Student: The target is a bacterial DUF1971 domain-containing protein, or possibly one domain of it. Its site combines strands, loops and a short helix, and the binder is a 64-residue minibinder.

Target sequence: MKILPLNVTAYKQTPVFTENTIPAGMLHHHTTKKDSWGKICVQSGQLRYHILTDPSEEHVITPDNPGIIEPQTPHKVESMGSVEFFVEFYH

Starting binder: SDLEKVLDFMFKFDQENQDNEKIEEFKKEFERKVEGLSEEDRKIAYEIFEQMMRLLKKESESNG

Folding the sequences together gives this model.
């Protein structure tokens, strides 16, 4: 999993979602916009973050271990029990 | 589920650039979509909706 480039700036943030409110678009195959990075910020609990490339990657996202979404990269998330998280977008 | 569809509707709107006319259309359609939800699910949908409205206002103020 990569890190955010030093030259990108946050421009948008999603609502806080829980295990019961994760949008279907995030639970299934989802691809970000061109030139837009995402940061998965877990406030409590854990998320499983799948990078659906070849080879695929699987990461556990926690408050101390954010997820990084590269532009135009297929991915999905799933809860690991109770969770609170949001996504911050950078360009 | 019907809640899942409403959540996805809001997420798709949140991912687009918005002007005042589109925001008002979104609010009207949201009200129609939540009418069919249980009381519990409607509370959940409104909590997310209110967060979106606050974030959209904050984005407008921060971006200019």
């Amino acid at each position: 999993m990569k890190i955010l480039p030093l030259n990108v700036t946050a421009y948008k943030q999603t609502p806080v979602f829980t295990e019961n409110t994760i949008p279907a678009g995030m639970l299934h195959h989802h691809t970000t916009k061109k030139d837009s990075w995402g940061k998965i910020c877990v406030q409590s609990g854990q998320l499983r973050y799948h990078i659906l490339t070849d080879p695929s990657e699987e990461h556990v996202i926690t408050p101390d271990n954010p997820g990084i979404i590269e532009p135009q990269t297929p991915h999905k998330v799933e809860s690991m029990g109770s969770v609170e998280f949001f996504v911050e977008f950078y360009h | 589920s019907d809640l899942e569809k409403v959540l996805d509707f809001m997420f798709k709107f949140d991912q687009e650039n918005q002007d005042n006319e589109k925001i008002e259309e979104f609010k009207k359609e949201f009200e129609r979509k939540v009418e069919g939800l249980s009381e519990e699910d409607r509370k959940i949908a409104y909590e997310i909706f209110e967060q979106m409205m606050r974030l959209l206002k904050k984005e407008s103020e921060s971006n200019g």

How do they meet?

Tutor: The binder's first helix lies against target residues including Pro23, Met26, His30 and Phe89. Its third helix follows the target from Lys12 to Val16. All structures and effects on binding here are computed predictions, not measurements. Each round mutates the best design so far, the template, and is compared with it.

Student: What do F11Y and D14P do? Binder Phe11 rests on target Pro23, Met26 and His30, while binder Asp14 makes a salt bridge and a backbone hydrogen bond to target Lys12.

Tutor: The modelled interaction gets far weaker, with no reliable placement of the binder. Proline may disrupt the first helix, but the two effects cannot be separated.

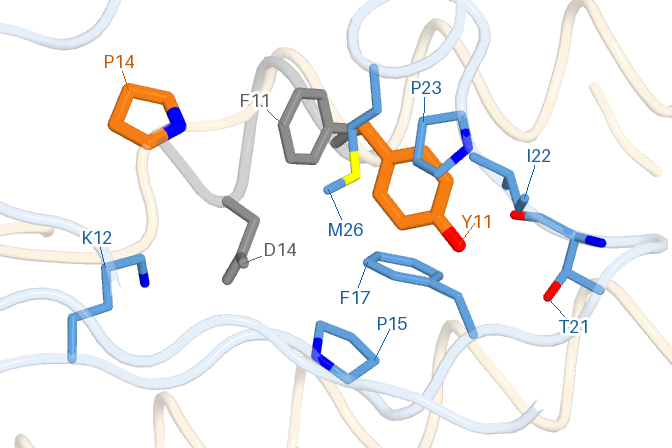
F11Y and D14P overlaid on the template's pose near target Lys12 and Pro23, with old side chains gray, new ones orange and target residues blue. In every panel, a dashed line is a polar contact in that particular model; a bond that most other predictions lack is treated as absent in the text.

Student: And F11V alone, at that same ring?

Tutor: It scores far below the template, and the pose is uncertain. Valine is probably too short to replace an aromatic ring, and its branching suits helices poorly.

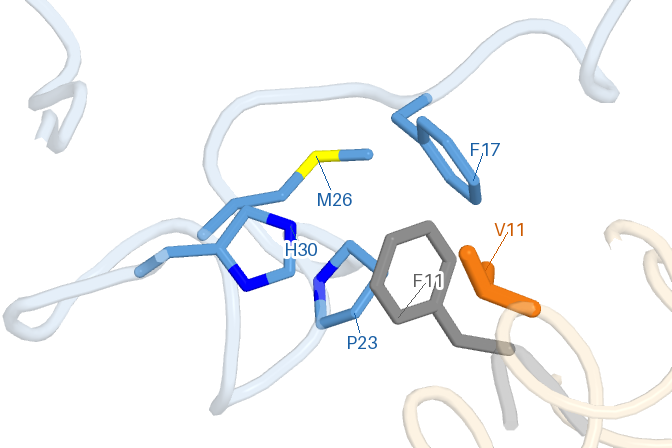
F11V beside target Phe17, Pro23, Met26 and His30.

Student: What about Q18E with M52A? Binder Gln18, in a loop, has no consistent contact, and Met52 touches target Pro15.

Tutor: The pair is predicted to impair binding severely. No dependable complex emerges, and either the added charge or the lost bulk could be responsible.

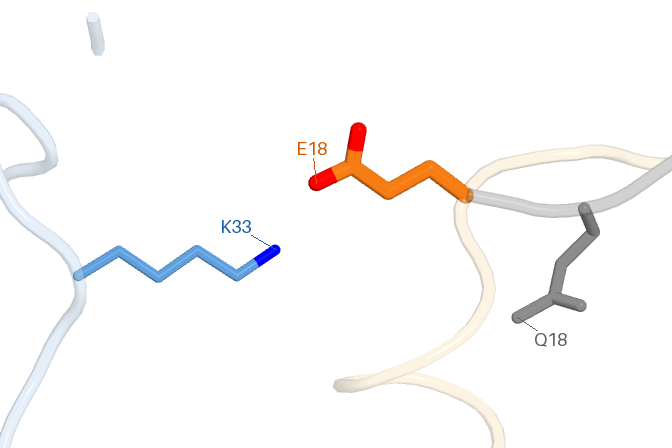
Q18E overlaid on the template's pose near target Lys33.

Student: Suppose F11Y comes with Q15E. Binder Gln15 lies against target Phe89, and its backbone hydrogen-bonds to target Lys33.

Tutor: The modelled interaction gets weaker. The tyrosine keeps target Pro23 and gains Phe17 and a hydrogen bond to the Thr21 backbone, but leaves Met26 and His30. The glutamate keeps the backbone bond and loses target Phe89. In this pose, the lost packing seems to outweigh the gains.

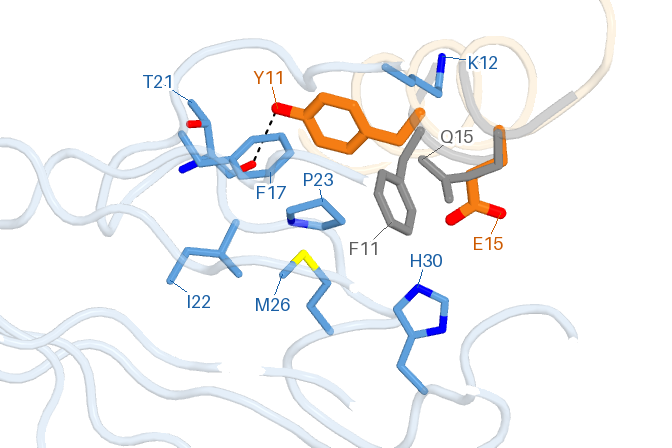
F11Y and Q15E with target Phe17, Thr21, Pro23, Met26 and His30.

Student: How do Q51S and E59Y fare? Binder Gln51 touches target Pro15 and Val16, bonding to the latter's backbone, and binder Glu59 forms a salt bridge with target Lys12.

Tutor: They score far below the template. Serine retains only target Pro15, while tyrosine spreads along target Ala10 to Gln13. Binder Gln15 picks up target Lys12, but binder Asp14 loses its bonds to it, and binder Phe11 leaves target His30. The new packing apparently cannot replace those polar links.

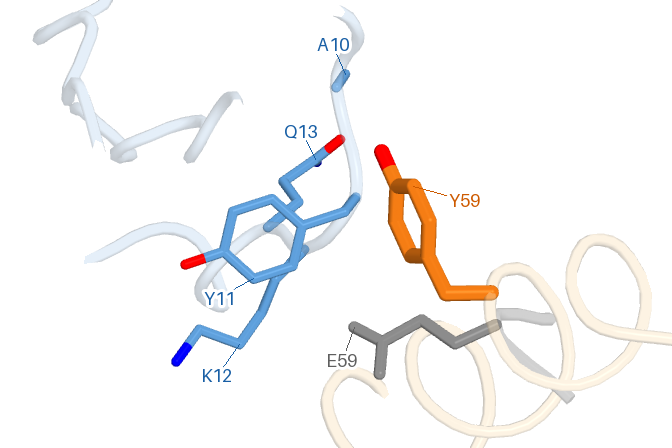
E59Y alongside target Ala10, Tyr11, Lys12 and Gln13.

Student: What of D8Y with Q15D? Besides Gln15, this changes binder Asp8, which touches target Ala24 and hydrogen-bonds to the Gly25 backbone.

Tutor: Predicted binding is greatly impaired, with no trustworthy pose. Aspartate suits exposed backbone amides at the start of a target helix, so losing binder Asp8 may matter, though this round does not isolate it.

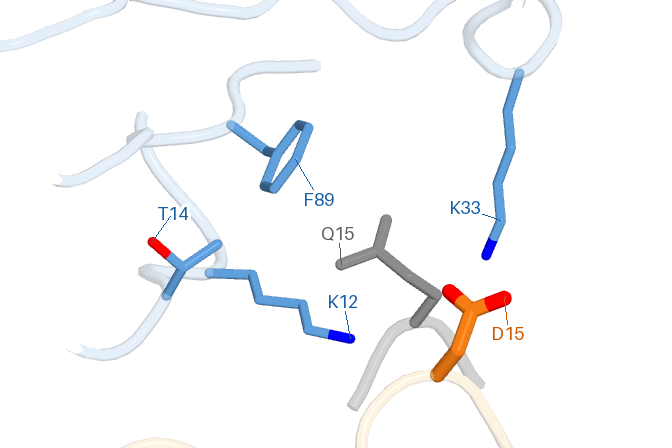
Q15D near target Lys12, Thr14, Lys33 and Phe89.

Student: And M52A by itself, shortening the side chain on target Pro15?

Tutor: The modelled interaction becomes much weaker, and the binder has no clear position. So this mutation is harmful even without Q18E. Methionine may support the interface, the binder's own core, or both.

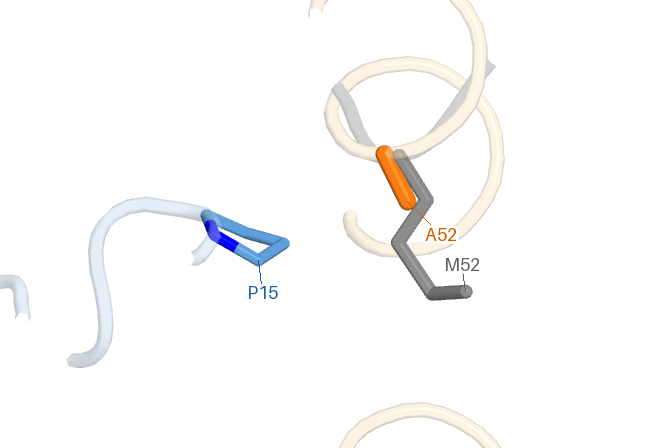
M52A next to target Pro15.

Student: What does E4A do? Binder Glu4 has no steady partner on the target.

Tutor: It scores far below the template and yields no reliable pose. The contacts do not explain this.

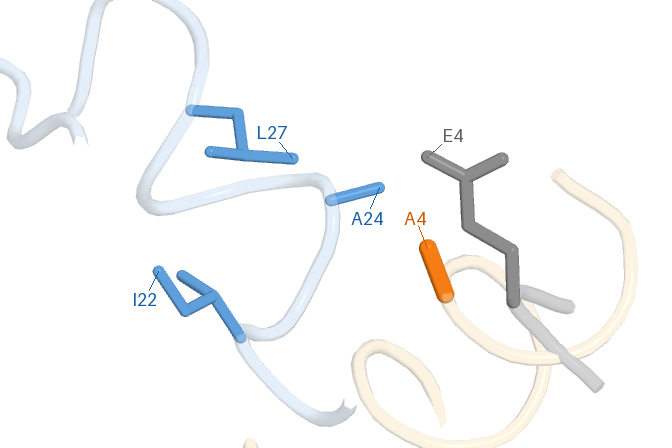
E4A near target Ile22, Ala24 and Leu27.

Student: How about D8M and E59W, replacing the acids that bond to target Gly25 and Lys12?

Tutor: Together they are predicted to impair binding heavily, leaving the arrangement unresolved. Plausibly, large hydrophobic groups are poor substitutes for one or both polar anchors.

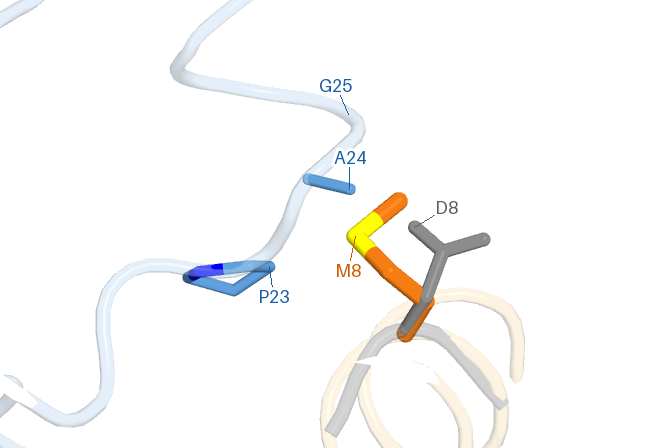
D8M overlaid on the template's pose by target Pro23, Ala24 and Gly25.

Student: What happens with D14T, at one of the salt bridges to target Lys12?

Tutor: The modelled interaction weakens. Threonine preserves the backbone hydrogen bond, so the likely cost is giving up the salt bridge with no new contact in return.

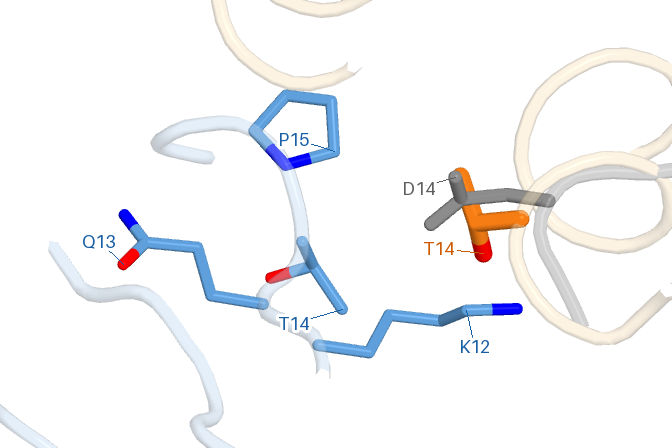
D14T with target Lys12, Gln13, Thr14 and Pro15.

Student: And E59D, at the other bridge to that lysine?

Tutor: That scores below the template. Aspartate only grazes target Tyr11 and Lys12. It has the same charge but is one carbon shorter, which suggests that reach matters here.

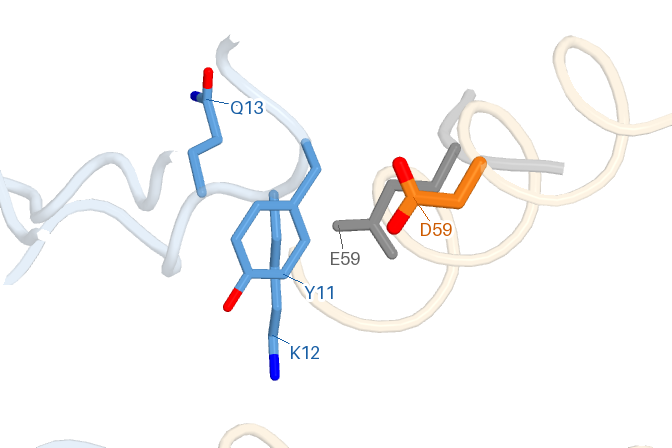
E59D near target Tyr11, Lys12 and Gln13.

Student: What about D14M with Q15E? The old residues contact target Lys12, and target Lys33 and Phe89, respectively.

Tutor: The modelled interaction gets stronger, and this becomes the template. Methionine lies against target Lys12 and Thr14. Glutamate hydrogen-bonds to target His30 and the Lys33 backbone, touches Lys33 and Phe89, and bonds through its own backbone to target Tyr11. Binder Glu4 now engages target Ala24 and Leu27, and binder Leu7 reaches target Pro23, although binder Leu55 leaves target Thr14. This wider network seems to repay the lost salt bridge. Neither mutation earns the credit alone, and Q15E fares differently beside F11Y.

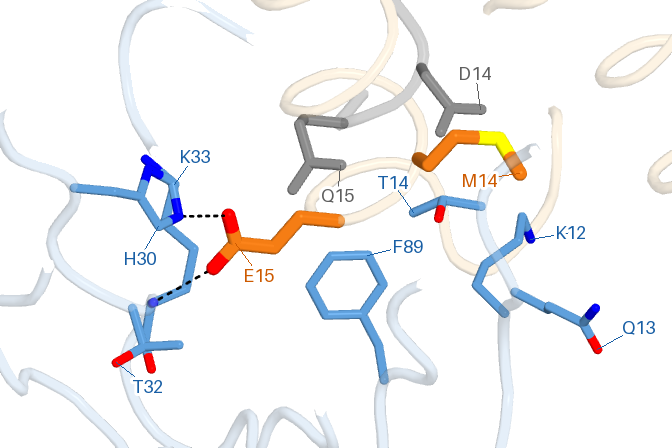
D14M and Q15E among target Lys12, Thr14, His30, Lys33 and Phe89.

Student: What do K5Y and I44F bring? Binder Lys5 just brushes target Ala24, as binder Ile44 does target Thr21.

Tutor: They are predicted to impair binding. Both rings settle on those neighbours, and contacts appear with target His28 and Phe17. However, binder Asn17 loses its backbone bond to target Lys12, and binder Gln18 loses the hold it has in this template on target Tyr11 and His91. Those loop losses may outweigh the gains.

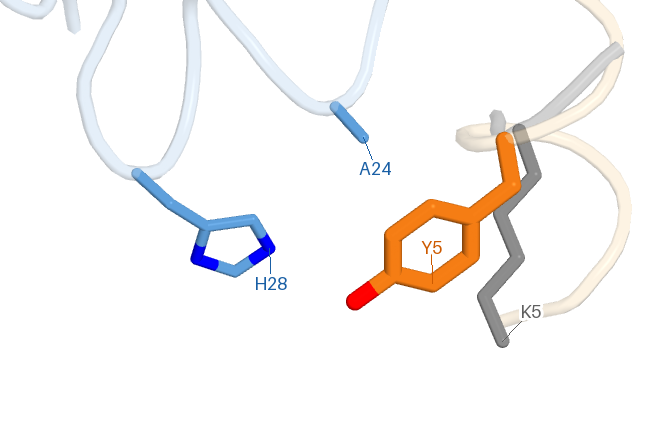
K5Y beside target Ala24 and His28.

Student: And E15R, changing the glutamate bonded to target Tyr11, His30 and Lys33?

Tutor: It scores far below the template. Arginine keeps target Tyr11, His30 and Phe89 but loses Lys33, while binder Phe11 and Lys12 both leave target His30. A long, positive side chain probably fits badly beside target Lys33.

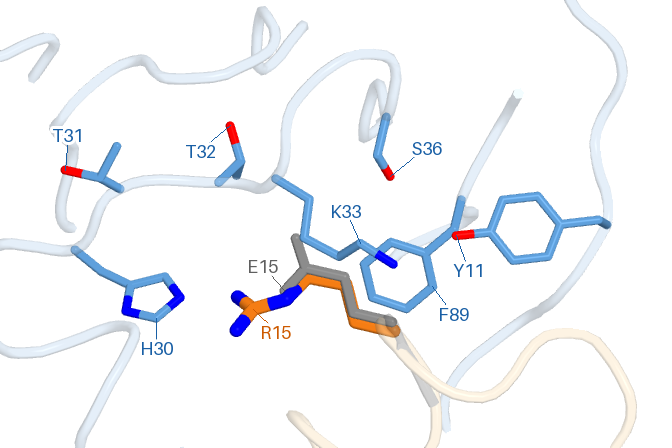
E15R with target Tyr11, His30, Lys33 and Phe89.

Student: What does Q18P do? Binder Gln18 rests on target Tyr11 and hydrogen-bonds to His91.

Tutor: It is predicted to improve binding and is carried forward. Proline sits against target Lys12 and bonds to it through its backbone. Binder Asn17 touches target Tyr11 and swaps its backbone bond to target Lys12 for a side-chain one, while binder Asn20 releases that lysine. Binder Met14 trades target Thr14 for Phe89. Proline may stiffen the loop in a useful shape.

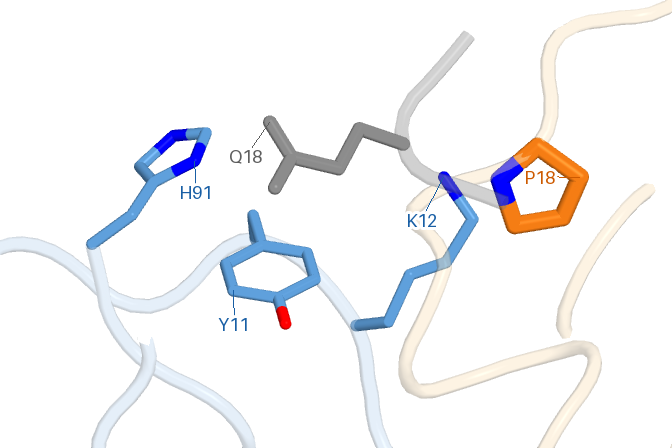
Q18P near target Tyr11, Lys12 and His91.

Student: How about E15Y with I48Y? Binder Glu15 has its network around target His30 and Lys33, and binder Ile48 touches target Pro15 and Thr21.

Tutor: The modelled interaction gets far weaker, without a credible pose. The rings may crowd the interface, or the glutamate's bonds may be missed.

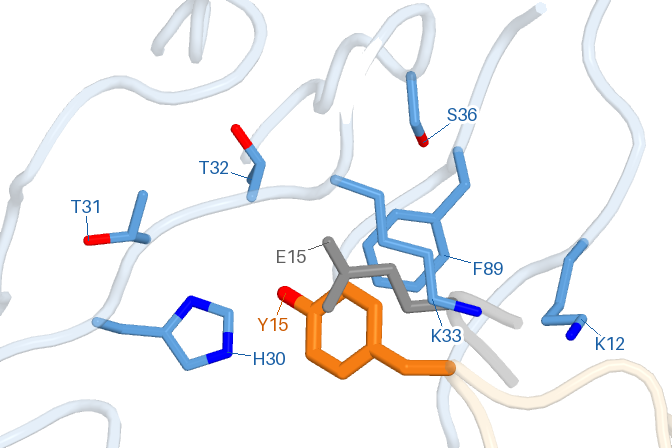
E15Y among target His30, Thr32, Lys33 and Phe89.

Student: What about M10I with F11Y? Binder Met10 has no stable contact, while Phe11 now meets target Thr14, Phe17, Pro23, Met26, His30, Val87 and Phe89.

Tutor: The pair scores above the template and replaces it. Isoleucine reaches target Pro15, and tyrosine keeps all the ring's partners except His30. Binder Glu15 adds target Thr32 and binder Ile48 adds target Phe17, though binder Met14 leaves target Lys12 and Phe89, and binder Met52 leaves target Pro15. The hydrophobic face may fit better overall. Since the earlier F11Y pairs score below their template, the tyrosine's value probably depends on its neighbours.

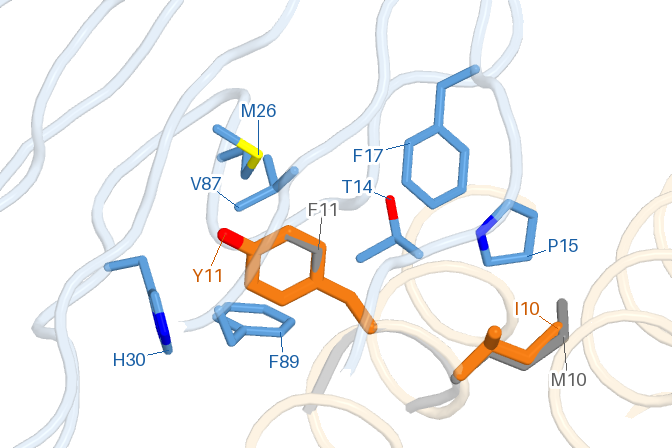
M10I and F11Y with target Pro15, Phe17, Met26, Val87 and Phe89.

Student: And E4A with L7M? Binder Glu4 touches target Ala24 and Leu27, with a backbone-to-backbone bond to Ala24. Binder Leu7 lies on target Thr21 and Pro23.

Tutor: Predicted binding is essentially unchanged, so the template stays. Alanine keeps both links to target Ala24 but loses Leu27. Methionine adds target Phe17, while binder Ile48 loses target Phe17 and Thr21, so the changes may cancel. The contrast with E4A alone suggests that its cost depends on the surrounding sequence.

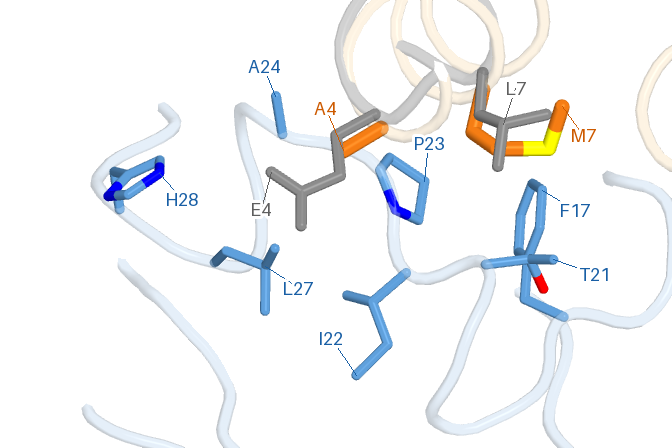
E4A and L7M near target Phe17, Thr21, Pro23, Ala24 and Leu27.

Student: Which design is best overall?

Tutor: The one carrying M10I, F11Y, D14M, Q15E and Q18P. It scores far above the start, with a confidently predicted interface.

Final binder: SDLEKVLDFIYKFMEENPDNEKIEEFKKEFERKVEGLSEEDRKIAYEIFEQMMRLLKKESESNG

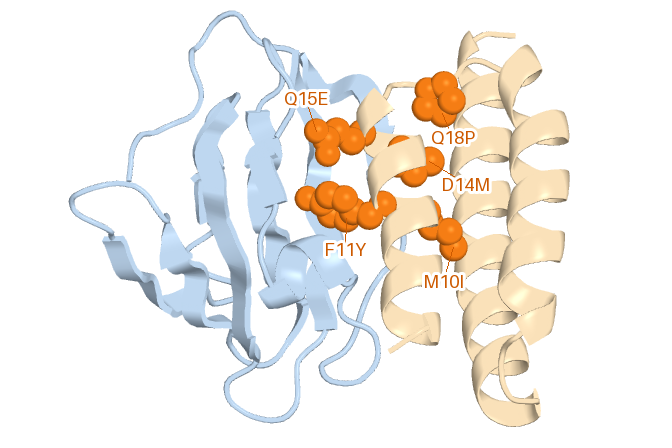
The whole final complex, with the target pale blue, the binder pale orange and side chains that differ from the start as orange spheres.

Student: What does this target want from a binder?

Tutor: The predictions favor an aromatic ring at binder position 11, against target Phe17, Pro23, Met26, Val87 and Phe89. Around it, hydrophobic binder residues Leu7, Ile10, Ile48 and Leu55 cover the target loop that includes Pro15 and Thr21.

They also favor polar groups with enough reach: binder Glu15 for target His30 and Lys33, and binder Glu59 for target Lys12, which the binder's loop also holds through Asn17 and Pro18. Binder Asp8 and Gln51 bond to the target's backbone, though neither is tested alone. Methionine is favored at position 14 in company with Glu15.

They argue against shrinking binder positions 11, 52 or 59, putting arginine at 15, and, less certainly, placing proline in the first helix or swapping polar anchors for bulky rings. Extra contacts alone do not ensure stronger predicted binding, and a mutation from an unfavorable pair can deserve another try with a different partner.